Biochemist: The target is a STAS/SEC14 domain-containing protein from Shewanella: MIRLKPGFDHDTIALEASGMIEADDYSRVLIPALEQALKDHASVRIWYEIADGCRGVSLLSLWQDVLLGLFHLDDFRRIAILTNRPAFRRMGELIGLFMPCPVCVFSLDEVQIAKIWLCQSR

The starting binder is an antibody Fv: VH: QVQLQQSGPRLVRPSQTLSLTCAISGDSVTSSGRAWSWIRQSPSRGLEWLGRTLYHSEWYNEYAVSVKSRITVNPDTSRNQFTLQLNSVTPEDTALYYCARESLLDESNVFHYWGQGTLVTVSS VL: QSALTQPASVSGSPGQSITISCTGTSSDFGKFNDVTWYQQHPDKAPKVLLYYVSKRASGVSSRFSGSKSGNTASLTISGLQAEDQADYHCSSVDSKARVVFGGGTKLTVL

A model of the two together, with the target as the first chain:
Amino acid sequence: MIRLKPGFDHDTIALEASGMIEADDYSRVLIPALEQALKDHASVRIWYEIADGCRGVSLLSLWQDVLLGLFHLDDFRRIAILTNRPAFRRMGELIGLFMPCPVCVFSLDEVQIAKIWLCQSR
Amino acid sequence: QVQLQQSGPRLVRPSQTLSLTCAISGDSVTSSGRAWSWIRQSPSRGLEWLGRTLYHSEWYNEYAVSVKSRITVNPDTSRNQFTLQLNSVTPEDTALYYCARESLLDESNVFHYWGQGTLVTVSS
Amino acid sequence: QSALTQPASVSGSPGQSITISCTGTSSDFGKFNDVTWYQQHPDKAPKVLLYYVSKRASGVSSRFSGSKSGNTASLTISGLQAEDQADYHCSSVDSKARVVFGGGTKLTVL
Repeated sequence: MIRLKPGFDHDTIALEASGMIEADDYSRVLIPALEQALKDHASVRIWYEIADGCRGVSLLSLWQDVLLGLFHLDDFRRIAILTNRPAFRRMGELIGLFMPCPVCVFSLDEVQIAKIWLCQSR
Repeated sequence: QVQLQQSGPRLVRPSQTLSLTCAISGDSVTSSGRAWSWIRQSPSRGLEWLGRTLYHSEWYNEYAVSVKSRITVNPDTSRNQFTLQLNSVTPEDTALYYCARESLLDESNVFHYWGQGTLVTVSS
Repeated sequence: QSALTQPASVSGSPGQSITISCTGTSSDFGKFNDVTWYQQHPDKAPKVLLYYVSKRASGVSSRFSGSKSGNTASLTISGLQAEDQADYHCSSVDSKARVVFGGGTKLTVL
């Protein structure tokens, strides 16, 4: 399941991923939120929070097959990924190699540090 | 035991730069999970957070909107301290200035440790 | 204009309970996720009472409690004592992780 998180600025799409992630979770939640935010902003900031028990679709496959297929690389300003799981940390680092914007991976206990990082100008 | 010791001038003329220093003992300005902030207090505005510096792989700063055009907060790792520089001061900048350590982990944005305070007067 | 509004003063008699409110604006996404309360006696730096709305800092009496409903957080002091006479400040963070303080509340113990 993917849920939008409150408490972020209007140029920020914040997601919490938990339980089983299914293909339509992203099309139902993420894609409409991105489309709406990009009407009002030249680029958006992304917060991905991945719970420890989260299972399902590969983060890399979602990024390559869904988001890059529908959006431009310039649509993203900064990407924060929060996870305690080494596999998702490695996937986030790999995404960072392909993105022109800064991408950083944080532990789940680093929420406020990640917020400060995500809000940087640039 | 964490202690913050402030130093700097107590009288500044209008249009000049206010500079204060906060020396840290019992912790490091580069320590993970915390930030180093300046806060001021006046009778008319109460407590006002001015800005912070923090180290997490690199340095990050953030400032209050009200002072963002005039403020710089700088760490000094060799002296284990951080400074406030507030440019172009006016009498409205007269206040009691504190440095404080900001917790960023389990007690997020909580200030447990404060310097002794410096009353700065801006007067012509 | 502060993003967090507190009453300028409140008063109570010894043994009574009092409540101090802290109200945020409706447009601030981060305004009440992390509410902290400070007590400040004259000529001293503020001292943490509560964080995360209702969690007491170490060594803080259980007479101090906190709650939140909608955009309003509340500090309640039960069994009011003379030493509770102080200034009380709420704080939170905005959507850009900047710290915001309320204007402060002066508590007078009659």

Where do they meet?

Structural biologist: Mainly along the target helix bearing Gln112, Ile113, Ile116 and Trp117, and at a nearby loop around Phe8 and Asp9. Antibody residues carry HC or LC for the heavy or light chain, numbered sequentially along each; unlabelled residues are the target's. Every structure and binding effect here is computed, not measured.

Biochemist: The first step combines HC leucine 104 to threonine with LC asparagine 33 to tryptophan. What happens?

Structural biologist: HC Leu104 rests against Gln112, Ile113 and Ile116, while LC Asn33 has no stable partner. The pair is expected to hurt, and no reliable pose emerges. Polar threonine may cover the isoleucines poorly, though either substitution could be responsible. We keep the parent sequence, our best so far, until something scores above it.

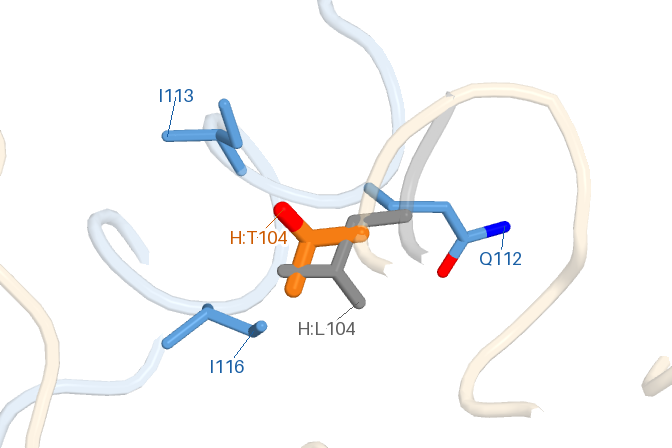
HC leucine 104 to threonine beside Gln112, Ile113 and Ile116, with the old side chain gray, the new one orange and target residues blue. The close-ups each come from a single predicted structure, whose polar contacts are dashed; the discussion ignores those that don't recur across predictions.

Biochemist: What about HC aspartate 106 to glycine? The aspartate makes no lasting contact.

Structural biologist: That is expected to help, and becomes the parent sequence. The glycine backbone hydrogen-bonds to the backbone of Asp109. HC Glu62 also meets Ile116 and bonds to Gln120, and LC Asp94 gains a backbone hydrogen bond with Lys115, although LC Lys96 leaves Cys119. Removing a negative charge near Asp109, or adding flexibility, probably lets the loop approach.

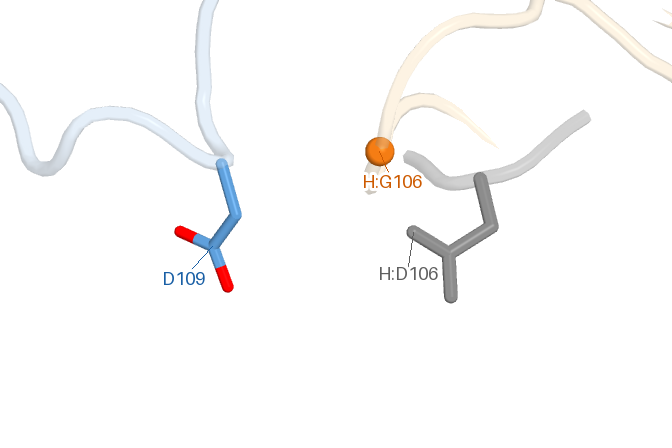
HC aspartate 106 to glycine, with Asp109.

Biochemist: HC Ser108 and LC Asp34 both graze Gln112. Suppose we change HC serine 108 to threonine and LC aspartate 34 to lysine?

Structural biologist: The variant scores far below the parent sequence and cannot be placed with confidence. The charge reversal may disturb the surroundings of Gln112, but its effect isn't isolated.

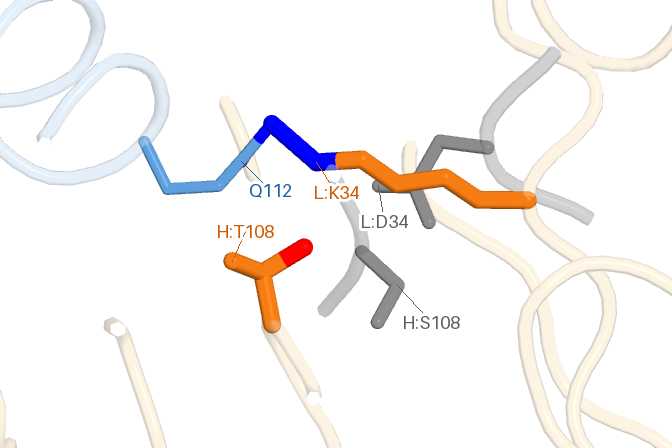
LC aspartate 34 to lysine and HC serine 108 to threonine, with Gln112.

Biochemist: Next come HC histidine 56 to lysine, HC glycine 106 to lysine and LC phenylalanine 32 to leucine.

Structural biologist: The histidine lies against Phe106 and Ile113, the glycine bonds to Asp109, and the LC phenylalanine touches Gly7. This step is expected to hurt. HC Lys56 keeps both neighbours and adds a salt bridge to Glu110, but HC Lys106 only brushes Asp109, LC Leu32 leaves Gly7, and HC Glu62 disengages. Those losses seem to outweigh the bridge.

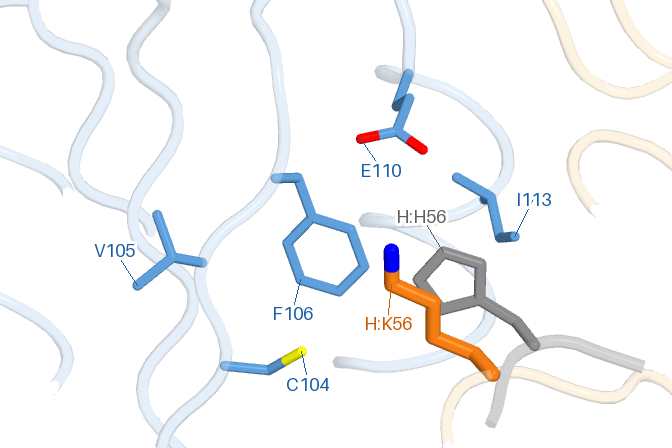
HC histidine 56 to lysine, with Phe106, Glu110 and Ile113.

Biochemist: And HC glycine 33 to valine, HC tyrosine 60 to arginine and LC phenylalanine 32 to leucine?

Structural biologist: The glycine skims Ile113, the tyrosine hydrogen-bonds to Trp117 and lies against it and Gln120, and the phenylalanine meets Gly7. The combination is expected to hurt badly, and gives no dependable pose. A positive charge may be unwelcome beside Trp117, though all three could contribute.

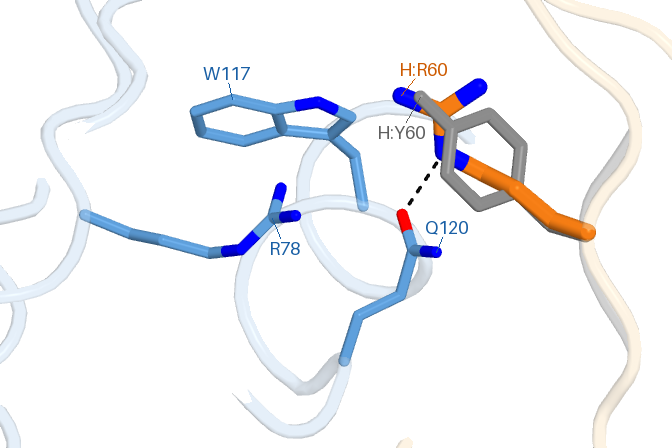
HC tyrosine 60 to arginine, with Arg78, Trp117 and Gln120.

Biochemist: How about HC tyrosine 60 to lysine, at that same Trp117 contact, with HC glutamate 107 to lysine, where the glutamate just reaches Gln112?

Structural biologist: It scores far below the parent sequence, with the binding geometry uncertain. Added positive charge is again a suspect, at either position.

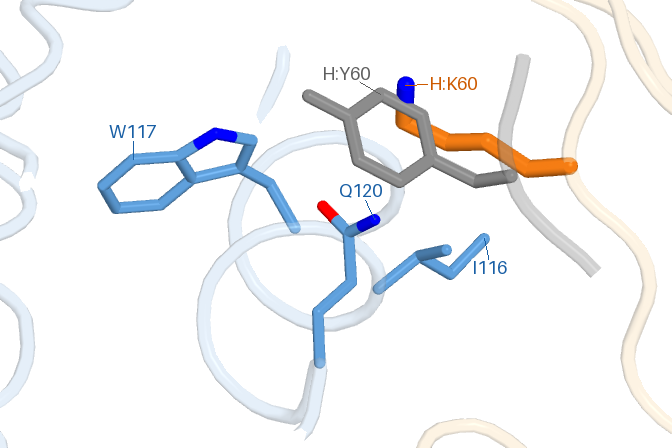
HC tyrosine 60 to lysine, with Ile116, Trp117 and Gln120.

Biochemist: HC Leu54 contacts Ile116, and LC Ser95 contacts Phe8. What do HC leucine 54 to phenylalanine and LC serine 95 to leucine do?

Structural biologist: Together they score below the parent sequence. Both contacts persist and LC Leu95 adds Gly7, but LC Asp94 loses its backbone bond with Lys115. The extra bulk may shift that light-chain loop.

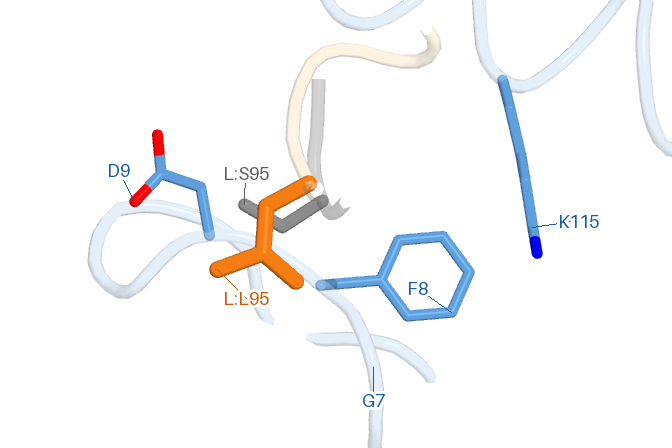
LC serine 95 to leucine, with Gly7, Phe8, Asp9 and Lys115.

Biochemist: Take HC arginine 52 to lysine alone. The arginine leans on Ile116.

Structural biologist: It is expected to hurt greatly, and no trustworthy pose results. The charge is unchanged, so arginine's reach or its flat guanidinium group probably matters.

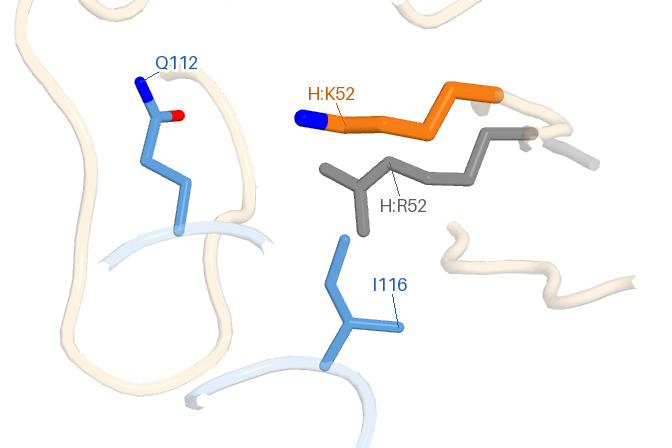
HC arginine 52 to lysine, with Gln112 and Ile116.

Biochemist: What of HC leucine 54 to methionine, HC glutamate 107 to histidine and LC alanine 97 to leucine?

Structural biologist: Beforehand, HC Leu54 touches Ile116, the glutamate grazes Gln112, and the alanine sits against Lys115 and Ile116. This step scores below the parent sequence. The methionine adds Ile113, the histidine meets Val111 and forms a backbone bond with Gln112, and LC Leu97 keeps the alanine's partners. HC Asn109 also bonds to Gln112. However, the HC Glu62 contacts and the LC Asp94 bond disappear, suggesting a cost to the overall fit.

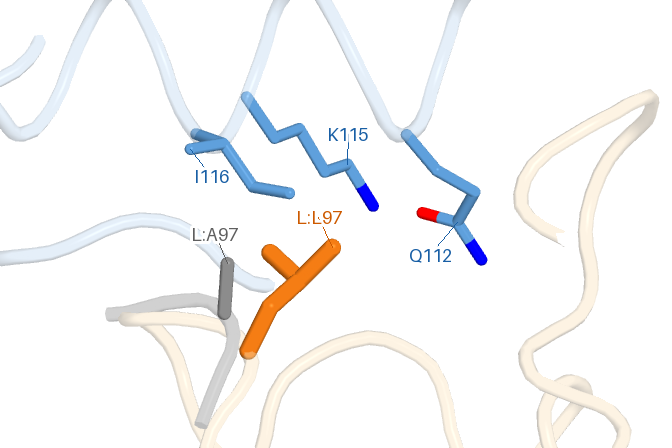
LC alanine 97 to leucine, with Gln112, Lys115 and Ile116.

Biochemist: And a single substitution at that Ile116 contact, HC leucine 54 to valine?

Structural biologist: That is expected to hurt. Valine touches both Ile113 and Ile116, yet the same HC Glu62 and LC Asp94 interactions vanish. Leucine's shape may seat the antibody better on the helix.

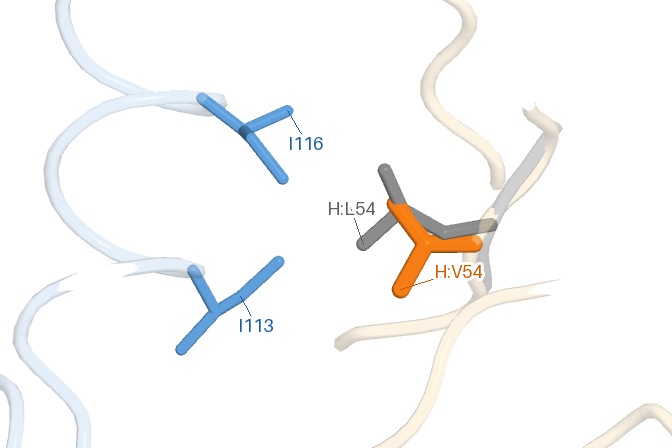
HC leucine 54 to valine, with Ile113 and Ile116.

Biochemist: Now HC tyrosine 60 to leucine with HC serine 108 to histidine. The tyrosine engages Trp117 and Gln120, while the serine hardly reaches Gln112.

Structural biologist: This pair scores above the parent sequence and replaces it. HC Leu60 nestles against Ile116, Trp117 and Gln120, and HC His108 against Gln112. HC Glu58 now hydrogen-bonds to Trp117, HC Asn61 makes a backbone bond with Gln120, and LC Lys96 regains Cys119, although HC Glu62 lets go. Closer packing at either substituted position could explain the gain.

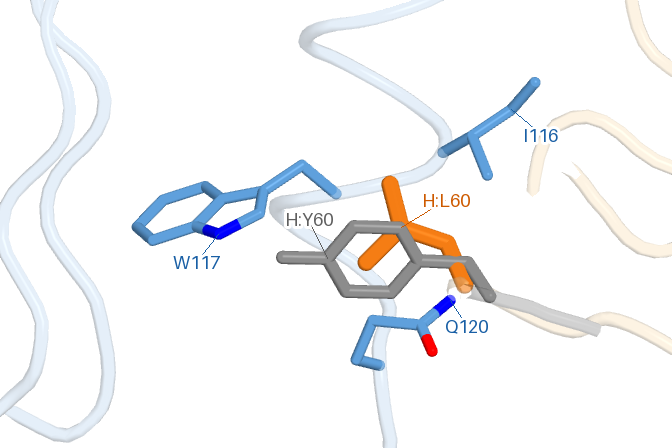
HC tyrosine 60 to leucine, with Ile116, Trp117 and Gln120.

Biochemist: From there, what about HC leucine 60 to phenylalanine, HC asparagine 61 to threonine and HC leucine 104 to valine?

Structural biologist: The first two make the contacts just described, and HC Leu104 spans Gln112, Ile113 and Ile116. The result scores far below the parent sequence. HC Phe60 and HC Thr61 retain those partners and HC Glu107 gains Val111, but HC Val104 misses Ile116. The shorter side chain is a plausible cause, though not a demonstrated one.

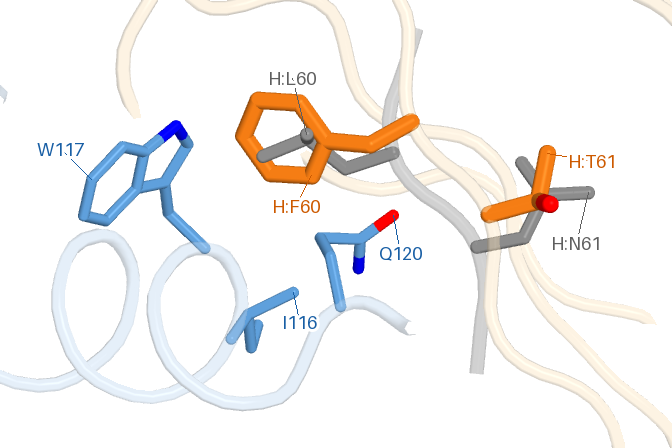
HC leucine 60 to phenylalanine and HC asparagine 61 to threonine, with Ile116, Trp117 and Gln120.

Biochemist: HC Asn109 lightly touches Gln112. How does HC asparagine 109 to phenylalanine fare?

Structural biologist: It scores about level with the parent sequence and isn't kept. The ring lies against Gln112 and Ile116, and LC Lys31 reaches Pro6. The contacts don't explain why no benefit follows.

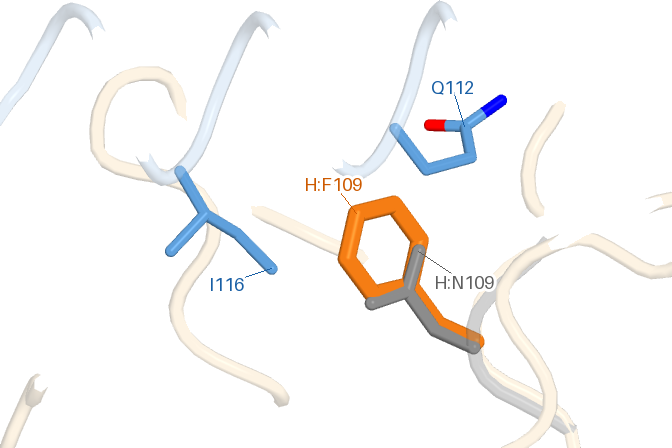
HC asparagine 109 to phenylalanine, with Gln112 and Ile116.

Biochemist: Consider HC glycine 33 to tyrosine, HC leucine 104 to tryptophan and LC lysine 31 to glutamate.

Structural biologist: The glycine skims Ile113, the leucine covers Gln112, Ile113 and Ile116, and the lysine sits near the similarly charged Arg3. This step is expected to hurt. Yet the tyrosine hydrogen-bonds to Glu110, the tryptophan keeps the leucine's partners, the glutamate forms a salt bridge with Arg3, and HC Leu54 adds Ile113. The contacts offer no explanation; tryptophan may simply be too bulky.

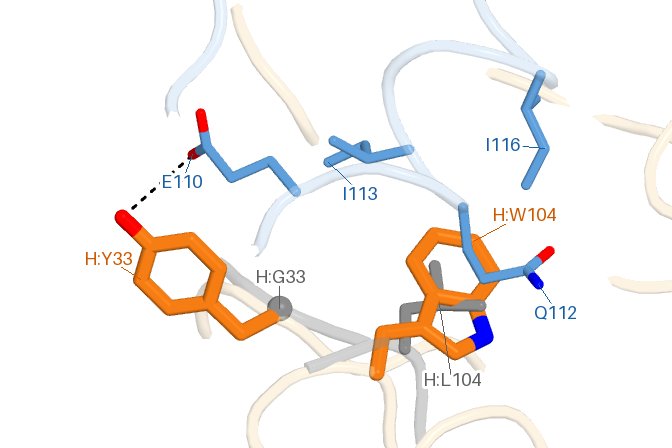
HC leucine 104 to tryptophan and HC glycine 33 to tyrosine, with Glu110, Gln112, Ile113 and Ile116.

Biochemist: And LC aspartate 94 to glutamate? By now the aspartate only brushes Lys115.

Structural biologist: It scores below the parent sequence. Glutamate finds no consistent target partner, and its extra length may suit the loop less well.

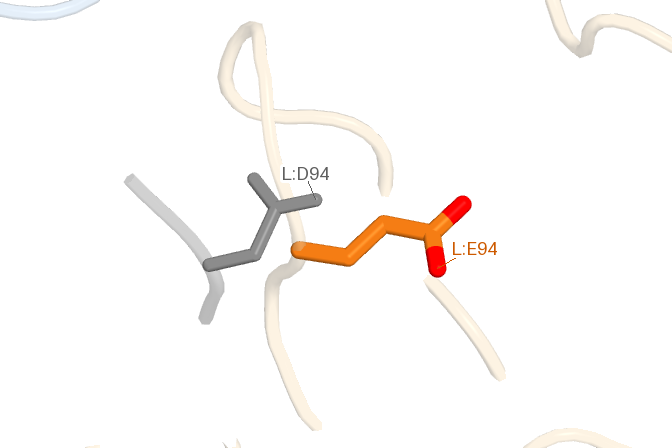
LC aspartate 94 to glutamate.

Biochemist: What happens with HC histidine 108 to valine, LC serine 95 to asparagine and LC lysine 96 to serine?

Structural biologist: The histidine contacts Gln112, LC Ser95 contacts Phe8, and the lysine touches Cys119 and forms a salt bridge with Asp9. These substitutions are expected to help, and all are carried forward. HC Val108 stays on Gln112, LC Asn95 covers Gly7 and Phe8, LC Ser96 hydrogen-bonds to Asp9, and LC Lys31 meets Pro6. A closer fit along this target loop may repay the lost salt bridge, but no one substitution can take the credit.

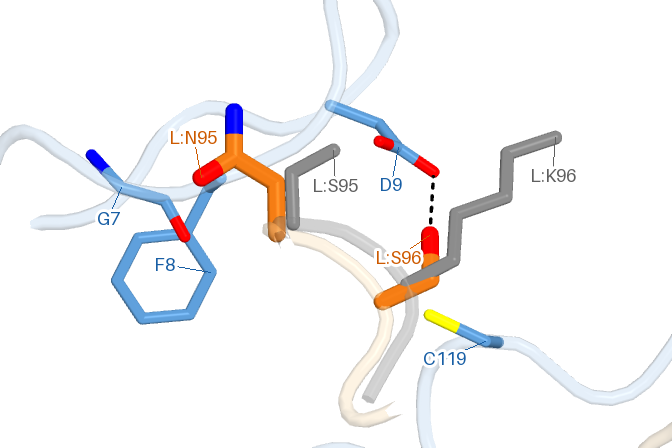
LC serine 95 to asparagine and LC lysine 96 to serine, with Gly7, Phe8, Asp9 and Cys119.

Biochemist: Which design is best overall?

Structural biologist: That one, which scores far above the start and has a confidently predicted interface: VH: QVQLQQSGPRLVRPSQTLSLTCAISGDSVTSSGRAWSWIRQSPSRGLEWLGRTLYHSEWLNEYAVSVKSRITVNPDTSRNQFTLQLNSVTPEDTALYYCARESLLGEVNVFHYWGQGTLVTVSS VL: QSALTQPASVSGSPGQSITISCTGTSSDFGKFNDVTWYQQHPDKAPKVLLYYVSKRASGVSSRFSGSKSGNTASLTISGLQAEDQADYHCSSVDNSARVVFGGGTKLTVL

It differs from the start by HC Leu60, HC Gly106, HC Val108, LC Asn95 and LC Ser96.

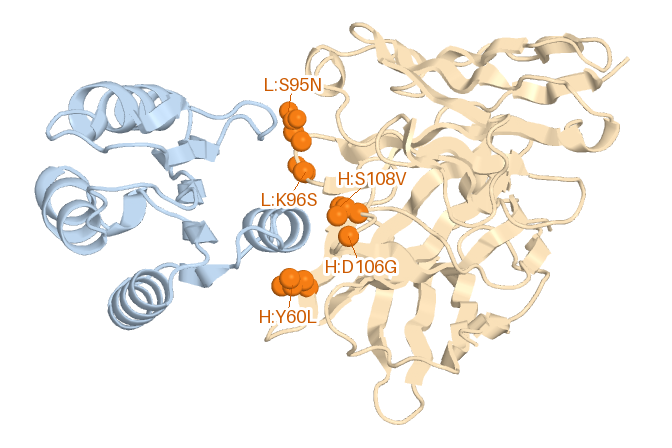
The final complex, with the target pale blue, the binder pale orange and side chains that differ from the start as orange spheres.

Biochemist: So what does this target want from a binder?

Structural biologist: The predictions favor well-fitted, largely nonpolar packing over Ile113, Ile116 and Trp117, supplied by HC Leu54, HC Leu60 and HC Leu104 alongside HC Arg52 and HC His56. HC Glu58 and HC Asn61 add hydrogen bonds to Trp117 and Gln120. They also favor HC Gly106 near Asp109, a side chain at HC 108 that packs against Gln112, and compact polar residues at LC 95 and LC 96, facing Gly7 through Asp9.

Single substitutions argue against lysine at HC 52, valine at HC 54 and glutamate at LC 94. Combined ones caution, less firmly, against positive charge at HC 60 or LC 34 and against resizing HC Leu104. In these models, extra contacts or salt bridges alone do not ensure a better design.